# A nanobody against a DUF2007 domain-containing protein

The target is a DUF2007 domain-containing protein from Parvularculaceae, and the sequence used may be a single domain of it.

Target sequence: MSLVEIMILEDAGSISFVENVLRSENIVFRVAGDDHSPGRRPRLLVAKDDLEHAYNLLIEIGFEKRVYSKPRLGLQ

Starting nanobody: EVQLVESGGGLVQAGGSLRLFCAASGFTVSSYDMAWLRQAPGKRREWVALITTSGSTYYADSVKDRFTISRDNAKNTVSLQMNSLKPEDTAIYFCARLGGGRARLWGQGTQVTVSS

Backbone model:
Amino acid sequence: MSLVEIMILEDAGSISFVENVLRSENIVFRVAGDDHSPGRRPRLLVAKDDLEHAYNLLIEIGFEKRVYSKPRLGLQ
Amino acid sequence: EVQLVESGGGLVQAGGSLRLFCAASGFTVSSYDMAWLRQAPGKRREWVALITTSGSTYYADSVKDRFTISRDNAKNTVSLQMNSLKPEDTAIYFCARLGGGRARLWGQGTQVTVSS
Repeated sequence: MSLVEIMILEDAGSISFVENVLRSENIVFRVAGDDHSPGRRPRLLVAKDDLEHAYNLLIEIGFEKRVYSKPRLGLQ
Repeated sequence: EVQLVESGGGLVQAGGSLRLFCAASGFTVSSYDMAWLRQAPGKRREWVALITTSGSTYYADSVKDRFTISRDNAKNTVSLQMNSLKPEDTAIYFCARLGGGRARLWGQGTQVTVSS
């Protein structure tokens, strides 16, 4: 299963909220980069097959400014 | 039957306070992560506050230090205390049940209008 990075996550609250929403929509995802490296922010990755669904959902719930652009994600 | 019903909205002057309530039936609020979201006219829905099953709370930056989410397990409710309200807090506020791989559940919403 291919995972595609779709946005940077800003804080623990946003991580928790997004995880719960994606889980409720049965979108396959991972949060990566939650390590001890200074300046690293966690990244949200979603399954390629769910990419458009996740994109539209994240825009709908207010993450438009953080979700990567359609060209960057390979979407039309 | 599983439902969420929001209440407590109204008209309030800037600087004022309101407390919103979310009554759940058909499930136990402490078994799910619960959230408040809001939608202002002409804008997309945005998240406001989250309370996890462990009781940890998180807030959107725009409401941090002004809003408090809490849970009353005896009444099976979630509430949102909103202090120092601003006109930009004007929105329909929705209570949501999240997590667990189940479909997202929303209430009908309650209108909050903050006048200048």

The site is largely helical, including target residues Gly13, Phe17, Val21, Glu25 and Ile61, with loop residues such as Phe63 and Glu64 alongside. Numbering is sequential along each chain and follows no antibody scheme. All structures and binding effects here are computed, not measured. Each variant is built on, and compared with, the working design, meaning the best so far.

## CDR2 and the middle of CDR3

The first variant changes leucine 50 to threonine and glycine 100 to aspartate. Leu50 rests against target Phe17, while Gly100 has no consistent contact. Predicted binding is greatly reduced, and no reliable complex emerges. A smaller, polar residue may cover the aromatic ring poorly, but the added charge could also be responsible.

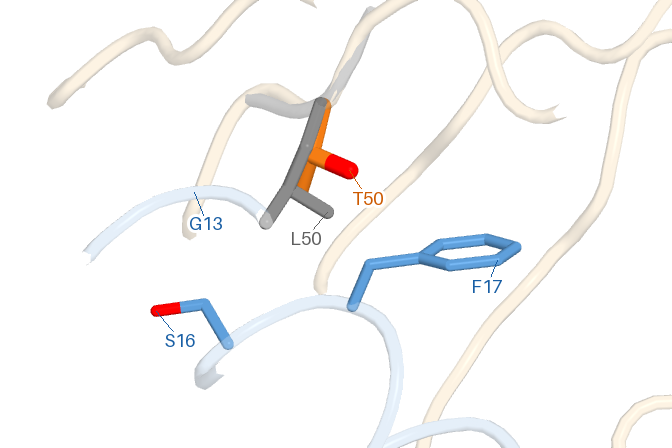
Leucine 50 to threonine, overlaid on the earlier pose near target Gly13, Ser16 and Phe17, with the old side chain gray, the new one orange and target residues blue. Only one of the repeated predictions is pictured each time, with dashes for its possible hydrogen bonds; the text follows the consensus of the predictions, so the two can differ.

The next changes leucine 50 to histidine, tyrosine 58 to isoleucine and arginine 102 to isoleucine. Leu50 meets target Phe17, Tyr58 grazes target Ser16, and Arg102 has no regular partner. This variant is predicted to bind worse. Its placement is uncertain, though polarity beside Phe17 is again a possible cause.

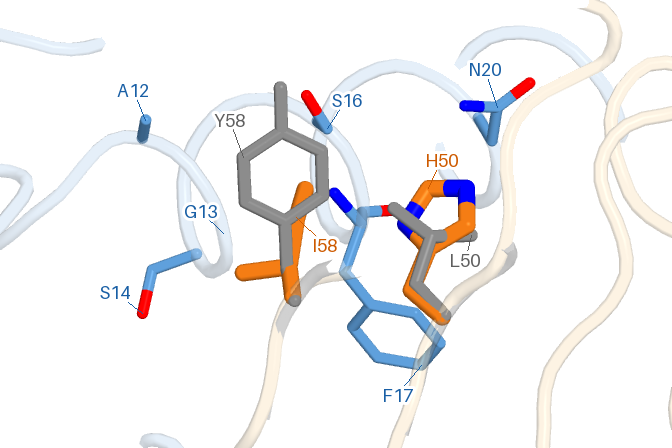
Leucine 50 to histidine and tyrosine 58 to isoleucine, overlaid on the earlier pose near target Gly13, Ser16, Phe17 and Asn20.

Glycine 99 to serine is paired with arginine 102 to asparagine. Of the old residues, only Gly99 holds a contact, a backbone hydrogen bond to target Ser24. The pair is predicted to be harmful and gives no dependable pose. The loop may need a backbone shape that glycine adopts easily.

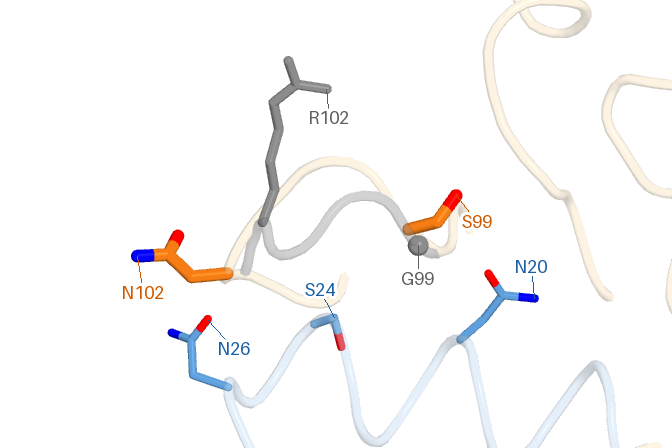
Glycine 99 to serine and arginine 102 to asparagine, with target Asn20, Ser24 and Asn26.

Glycine 101 to valine alters a residue that brushes target Ser24 and Asn26. Predicted binding is essentially unchanged, and Gly101 stays. The valine finds no lasting contact, suggesting room for a side chain but little for this one to grip.

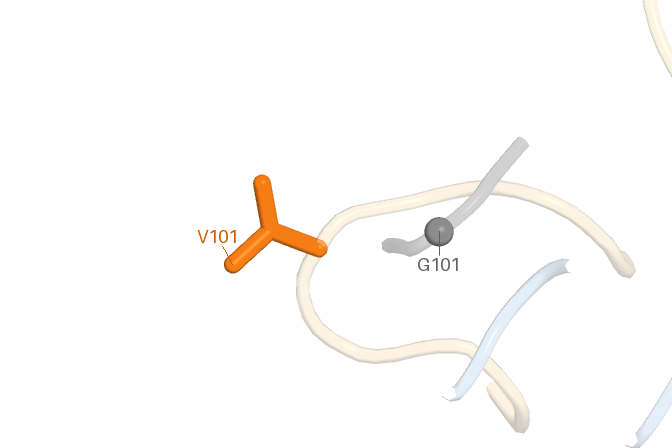
Glycine 101 to valine, with the old binder overlaid on the new pose and no target residue close enough to draw.

Leucine 50 to phenylalanine sets an aromatic ring where leucine meets target Phe17. The replacement is predicted to be harmless but no real gain, so Leu50 remains. Phe50 reaches target Ser16 and Asn20 as well as Phe17, showing that broader contact need not improve a design.

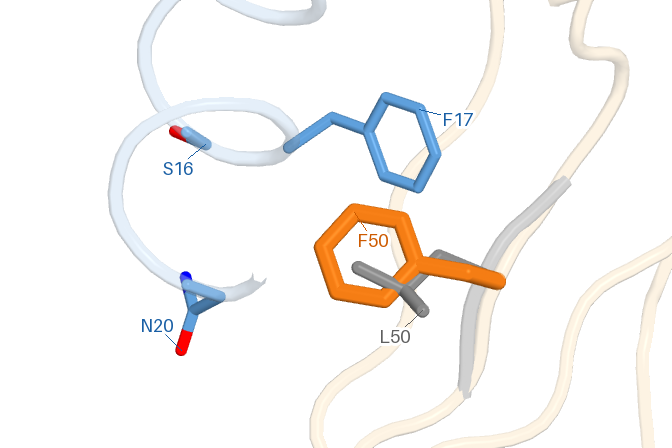
Leucine 50 to phenylalanine beside target Ser16, Phe17 and Asn20, with the old binder overlaid on the new pose.

## CDR1 and the flanks of CDR3

Aspartate 33 to asparagine comes with arginine 104 to glycine. Asp33 lightly touches target Asn20, while Arg104 forms a salt bridge with target Glu25 and lies against target Leu57. This variant is less likely to bind, by the model, and has no well-defined pose. Glycine can supply neither of arginine's interactions, a plausible cost, although Asn33 may contribute.

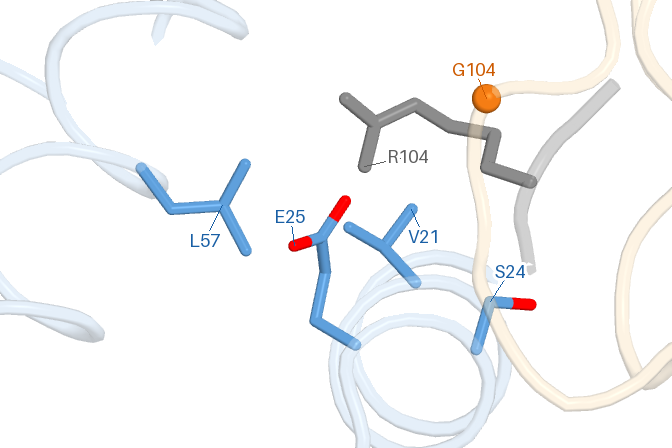
Arginine 104 to glycine, overlaid on the earlier pose near target Val21, Ser24, Glu25 and Leu57.

Another variant changes leucine 98 to serine and glycine 99 to lysine. Leu98 skims target Phe17, Val21 and Ser24, and Gly99 bonds to Ser24. The combination is predicted to diminish binding sharply, leaving no trustworthy complex. Either the loss of a nonpolar side chain or crowding of the loop could explain this.

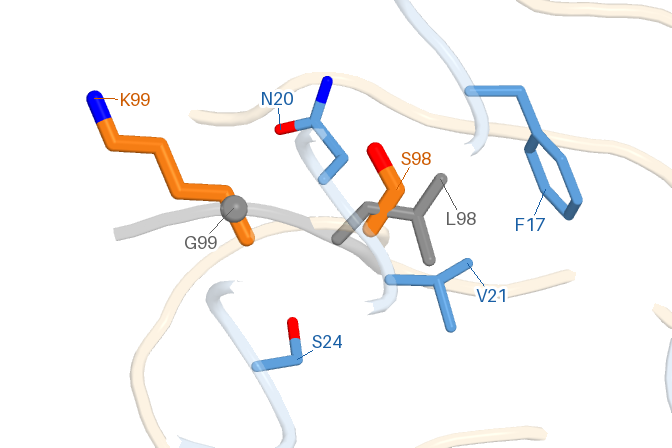
Leucine 98 to serine and glycine 99 to lysine, overlaid on the earlier pose near target Phe17, Asn20, Val21 and Ser24.

Next come serine 31 to aspartate, alanine 35 to valine and arginine 104 to tryptophan. Ser31 has no stable contact, Ala35 just reaches target Phe17, and Arg104 engages target Glu25 and Leu57. Predicted binding is improved, and all three enter the working design.

Val35 now presses on Phe17. Trp104 covers target Val21, Leu57 and Ile61 and hydrogen bonds to Glu25, while binder Leu98 settles against Val21. Asp31 has no steady partner. Fuller burial of nonpolar surface probably outweighs the lost salt bridge, though the credit cannot be divided.

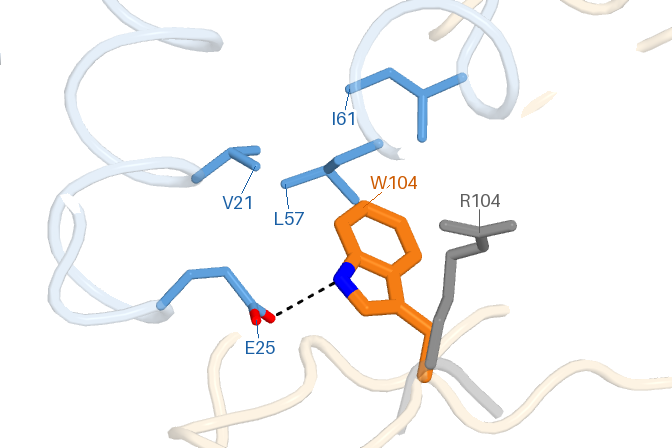
Arginine 104 to tryptophan among target Val21, Glu25, Leu57 and Ile61, with the old binder overlaid on the new pose.

## Contacts along the helix from target Gly13 to Glu25

Leucine 50 to isoleucine is combined with glycine 99 to alanine and glycine 100 to glutamate. Leu50 now contacts target Phe17 and Asn20, while Gly99 and Gly100 graze target Glu25 and Ser24, respectively. The set is predicted to be harmful. Ile50 keeps Phe17 but loses Asn20, and the loop contacts remain faint. Isoleucine's different shape, a stiffer loop or negative charge near Glu25 could each matter.

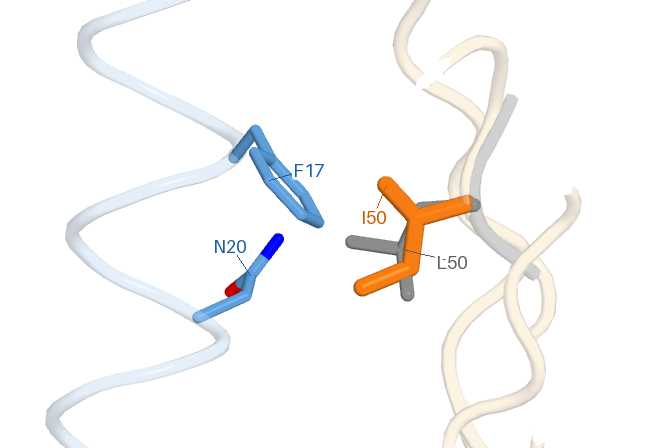
Leucine 50 to isoleucine, with target Phe17 and Asn20.

Glycine 101 to phenylalanine replaces a residue whose backbone now hydrogen bonds to that of target Ser24. This is predicted to boost binding, and Phe101 is carried forward. Yet the hydrogen bond disappears and the new residue only brushes target Glu25, so the contacts do not explain the gain.

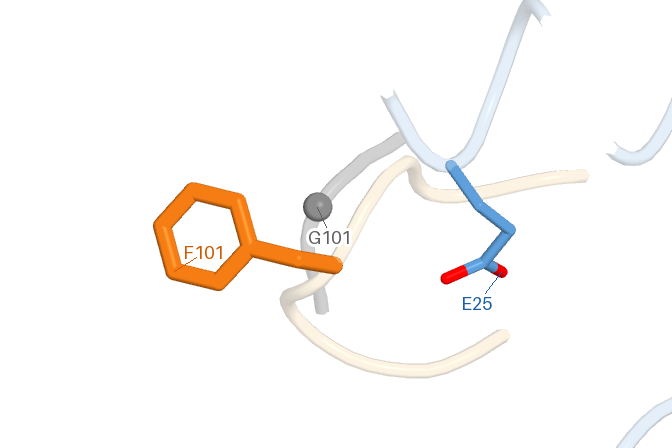
Glycine 101 to phenylalanine, with target Glu25.

Leucine 50 to methionine accompanies tyrosine 58 to proline. Leu50 lies against target Phe17 and Asn20, and Tyr58 against target Ser16. The variant is predicted to bind better and becomes the working design. Met50 preserves both contacts, while Pro58 touches Ser16 and adds target Gly13. Flexible methionine may mold to the surface, and compact proline may nestle where glycine leaves the helix exposed.

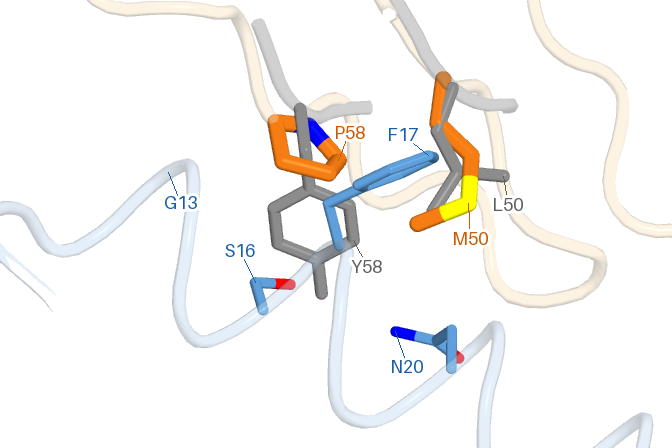
Leucine 50 to methionine and tyrosine 58 to proline, with target Gly13, Ser16, Phe17 and Asn20.

Three reversions follow: valine 35 to alanine, methionine 50 to leucine and phenylalanine 101 to glycine. Val35 contacts target Phe17, Met50 contacts Phe17 and Asn20, and Phe101 skims target Glu25. By the model, this variant is much less likely to bind.

Leu50 keeps its partners, but Ala35 loses Phe17, and binder Trp47 and Pro58 lose target Ser14 and Gly13, respectively. New contacts from binder Thr52 to Asn20 and from the Gly99 backbone to Glu25 do not compensate. Looser packing around Phe17 may shift the whole face.

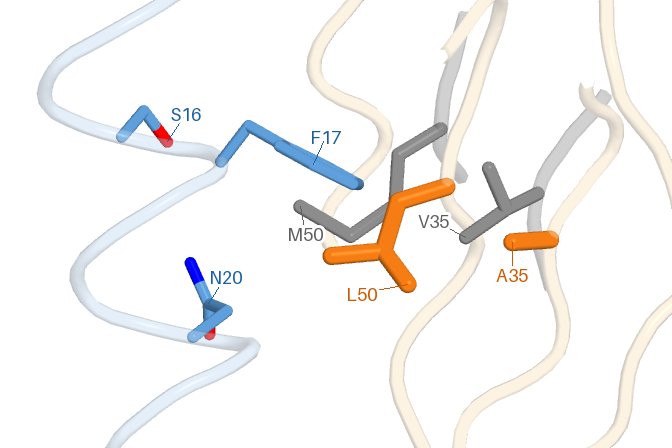
Methionine 50 to leucine and valine 35 to alanine, with target Ser16, Phe17 and Asn20.

Threonine 53 to proline is tried with phenylalanine 101 to glycine. Binder Thr53 has no consistent contact, and Phe101 grazes target Glu25. Predicted binding is about unchanged, and the working design stands. Pro53 finds no partner, while Gly101 regains its backbone bond to target Ser24. Unless proline masks a loss, Phe101 is dispensable here, which points to positions 35 and 50 in the preceding variant.

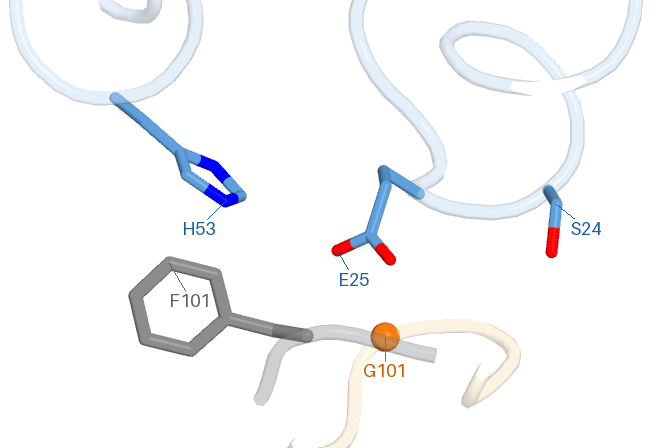
Phenylalanine 101 to glycine, with target Ser24, Glu25 and His53.

## Around target Phe17 and Val21

One variant changes aspartate 33 to asparagine, valine 35 to threonine and phenylalanine 101 to aspartate. Asp33 and Phe101 lightly touch target Asn20 and Glu25, respectively, and Val35 rests on target Phe17. Predicted binding is greatly reduced, with no reliable pose. Threonine would put a hydroxyl beside the aromatic ring, and Asp101 could repel Glu25, but no replacement is tested alone.

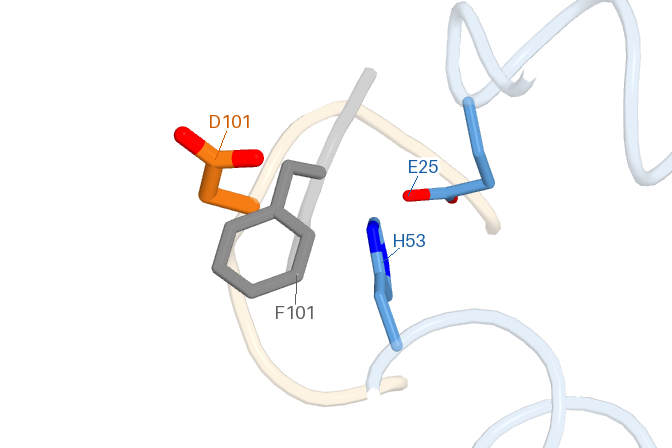
Phenylalanine 101 to aspartate, with target Glu25 and His53.

Valine 35 to isoleucine adds one carbon to a side chain touching target Phe17. It is predicted to be very harmful. Ile35 still contacts Phe17, and binder Arg45 gains a salt bridge with target Glu60, so the contacts alone do not explain the loss. The space may be tight, with alanine underfilling it and isoleucine overfilling it.

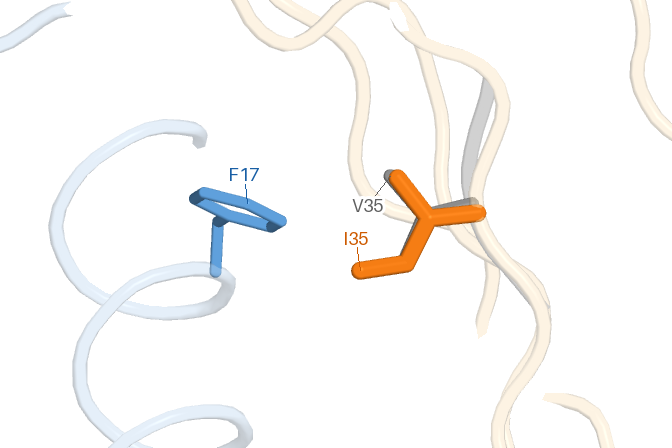
Valine 35 to isoleucine, with target Phe17.

Proline 58 to threonine is paired with tryptophan 104 to tyrosine. Pro58 sits against target Gly13 and Ser16, while Trp104 covers target Val21 and Ile61 and hydrogen bonds to target Glu25. The variant is predicted to bind far worse.

Thr58 only grazes its partners and Tyr104 holds no steady contact, although binder Asp33 gains a hydrogen bond to target Asn20 and Leu98 leans on that same residue. Tyrosine may be unable to span tryptophan's patch, but either replacement could account for the loss.

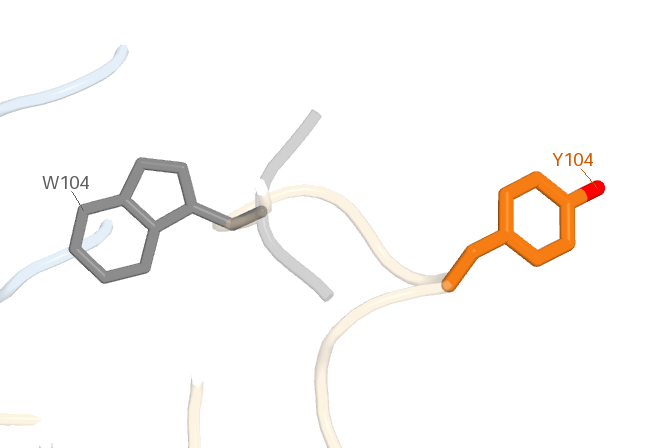
Tryptophan 104 to tyrosine, with the old binder overlaid on the new pose and no target residue close enough to draw.

## The whole interface

The best design overall carries Asp31, Val35, Met50, Pro58, Phe101 and Trp104. It is predicted to bind far better than the starting nanobody, and its interface is modelled with confidence.

Final sequence: EVQLVESGGGLVQAGGSLRLFCAASGFTVSDYDMVWLRQAPGKRREWVAMITTSGSTPYADSVKDRFTISRDNAKNTVSLQMNSLKPEDTAIYFCARLGGFRAWLWGQGTQVTVSS

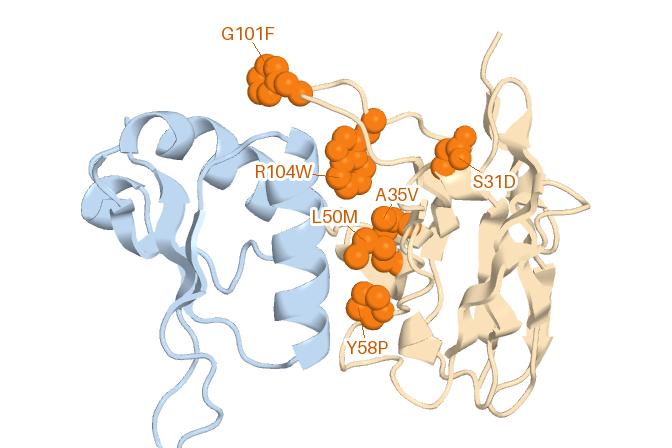
The final complex, with the target pale blue, the binder pale orange and side chains that differ from the start as orange spheres.

The predictions favor close nonpolar packing around target Phe17, supplied by binder Val35, Trp47 and Met50. Position 35 appears to need valine's size, whereas position 50 seems to accept several sizable hydrophobic residues. Compact Pro58 suits target Gly13 and Ser16. Leu98 and Trp104 cover target Val21, with tryptophan also reaching target Ile61 and hydrogen bonding to Glu25.

The framework contributes too, although it was never varied. Binder Leu37 contacts target Ile61, Arg44 forms a salt bridge with target Glu64, and the backbones of Arg45 and Trp47 bond to those of target Gly62 and Ile61. Binder Asp61 remains near target Asp11, a possibly unfavorable pairing of like charges.

The predictions argue most directly against isoleucine at binder position 35. On evidence from combined replacements, they also discourage polar residues facing Phe17, smaller residues at 104, replacing Leu98 or Gly99, and acidic side chains at 100 or 101, near target Glu25.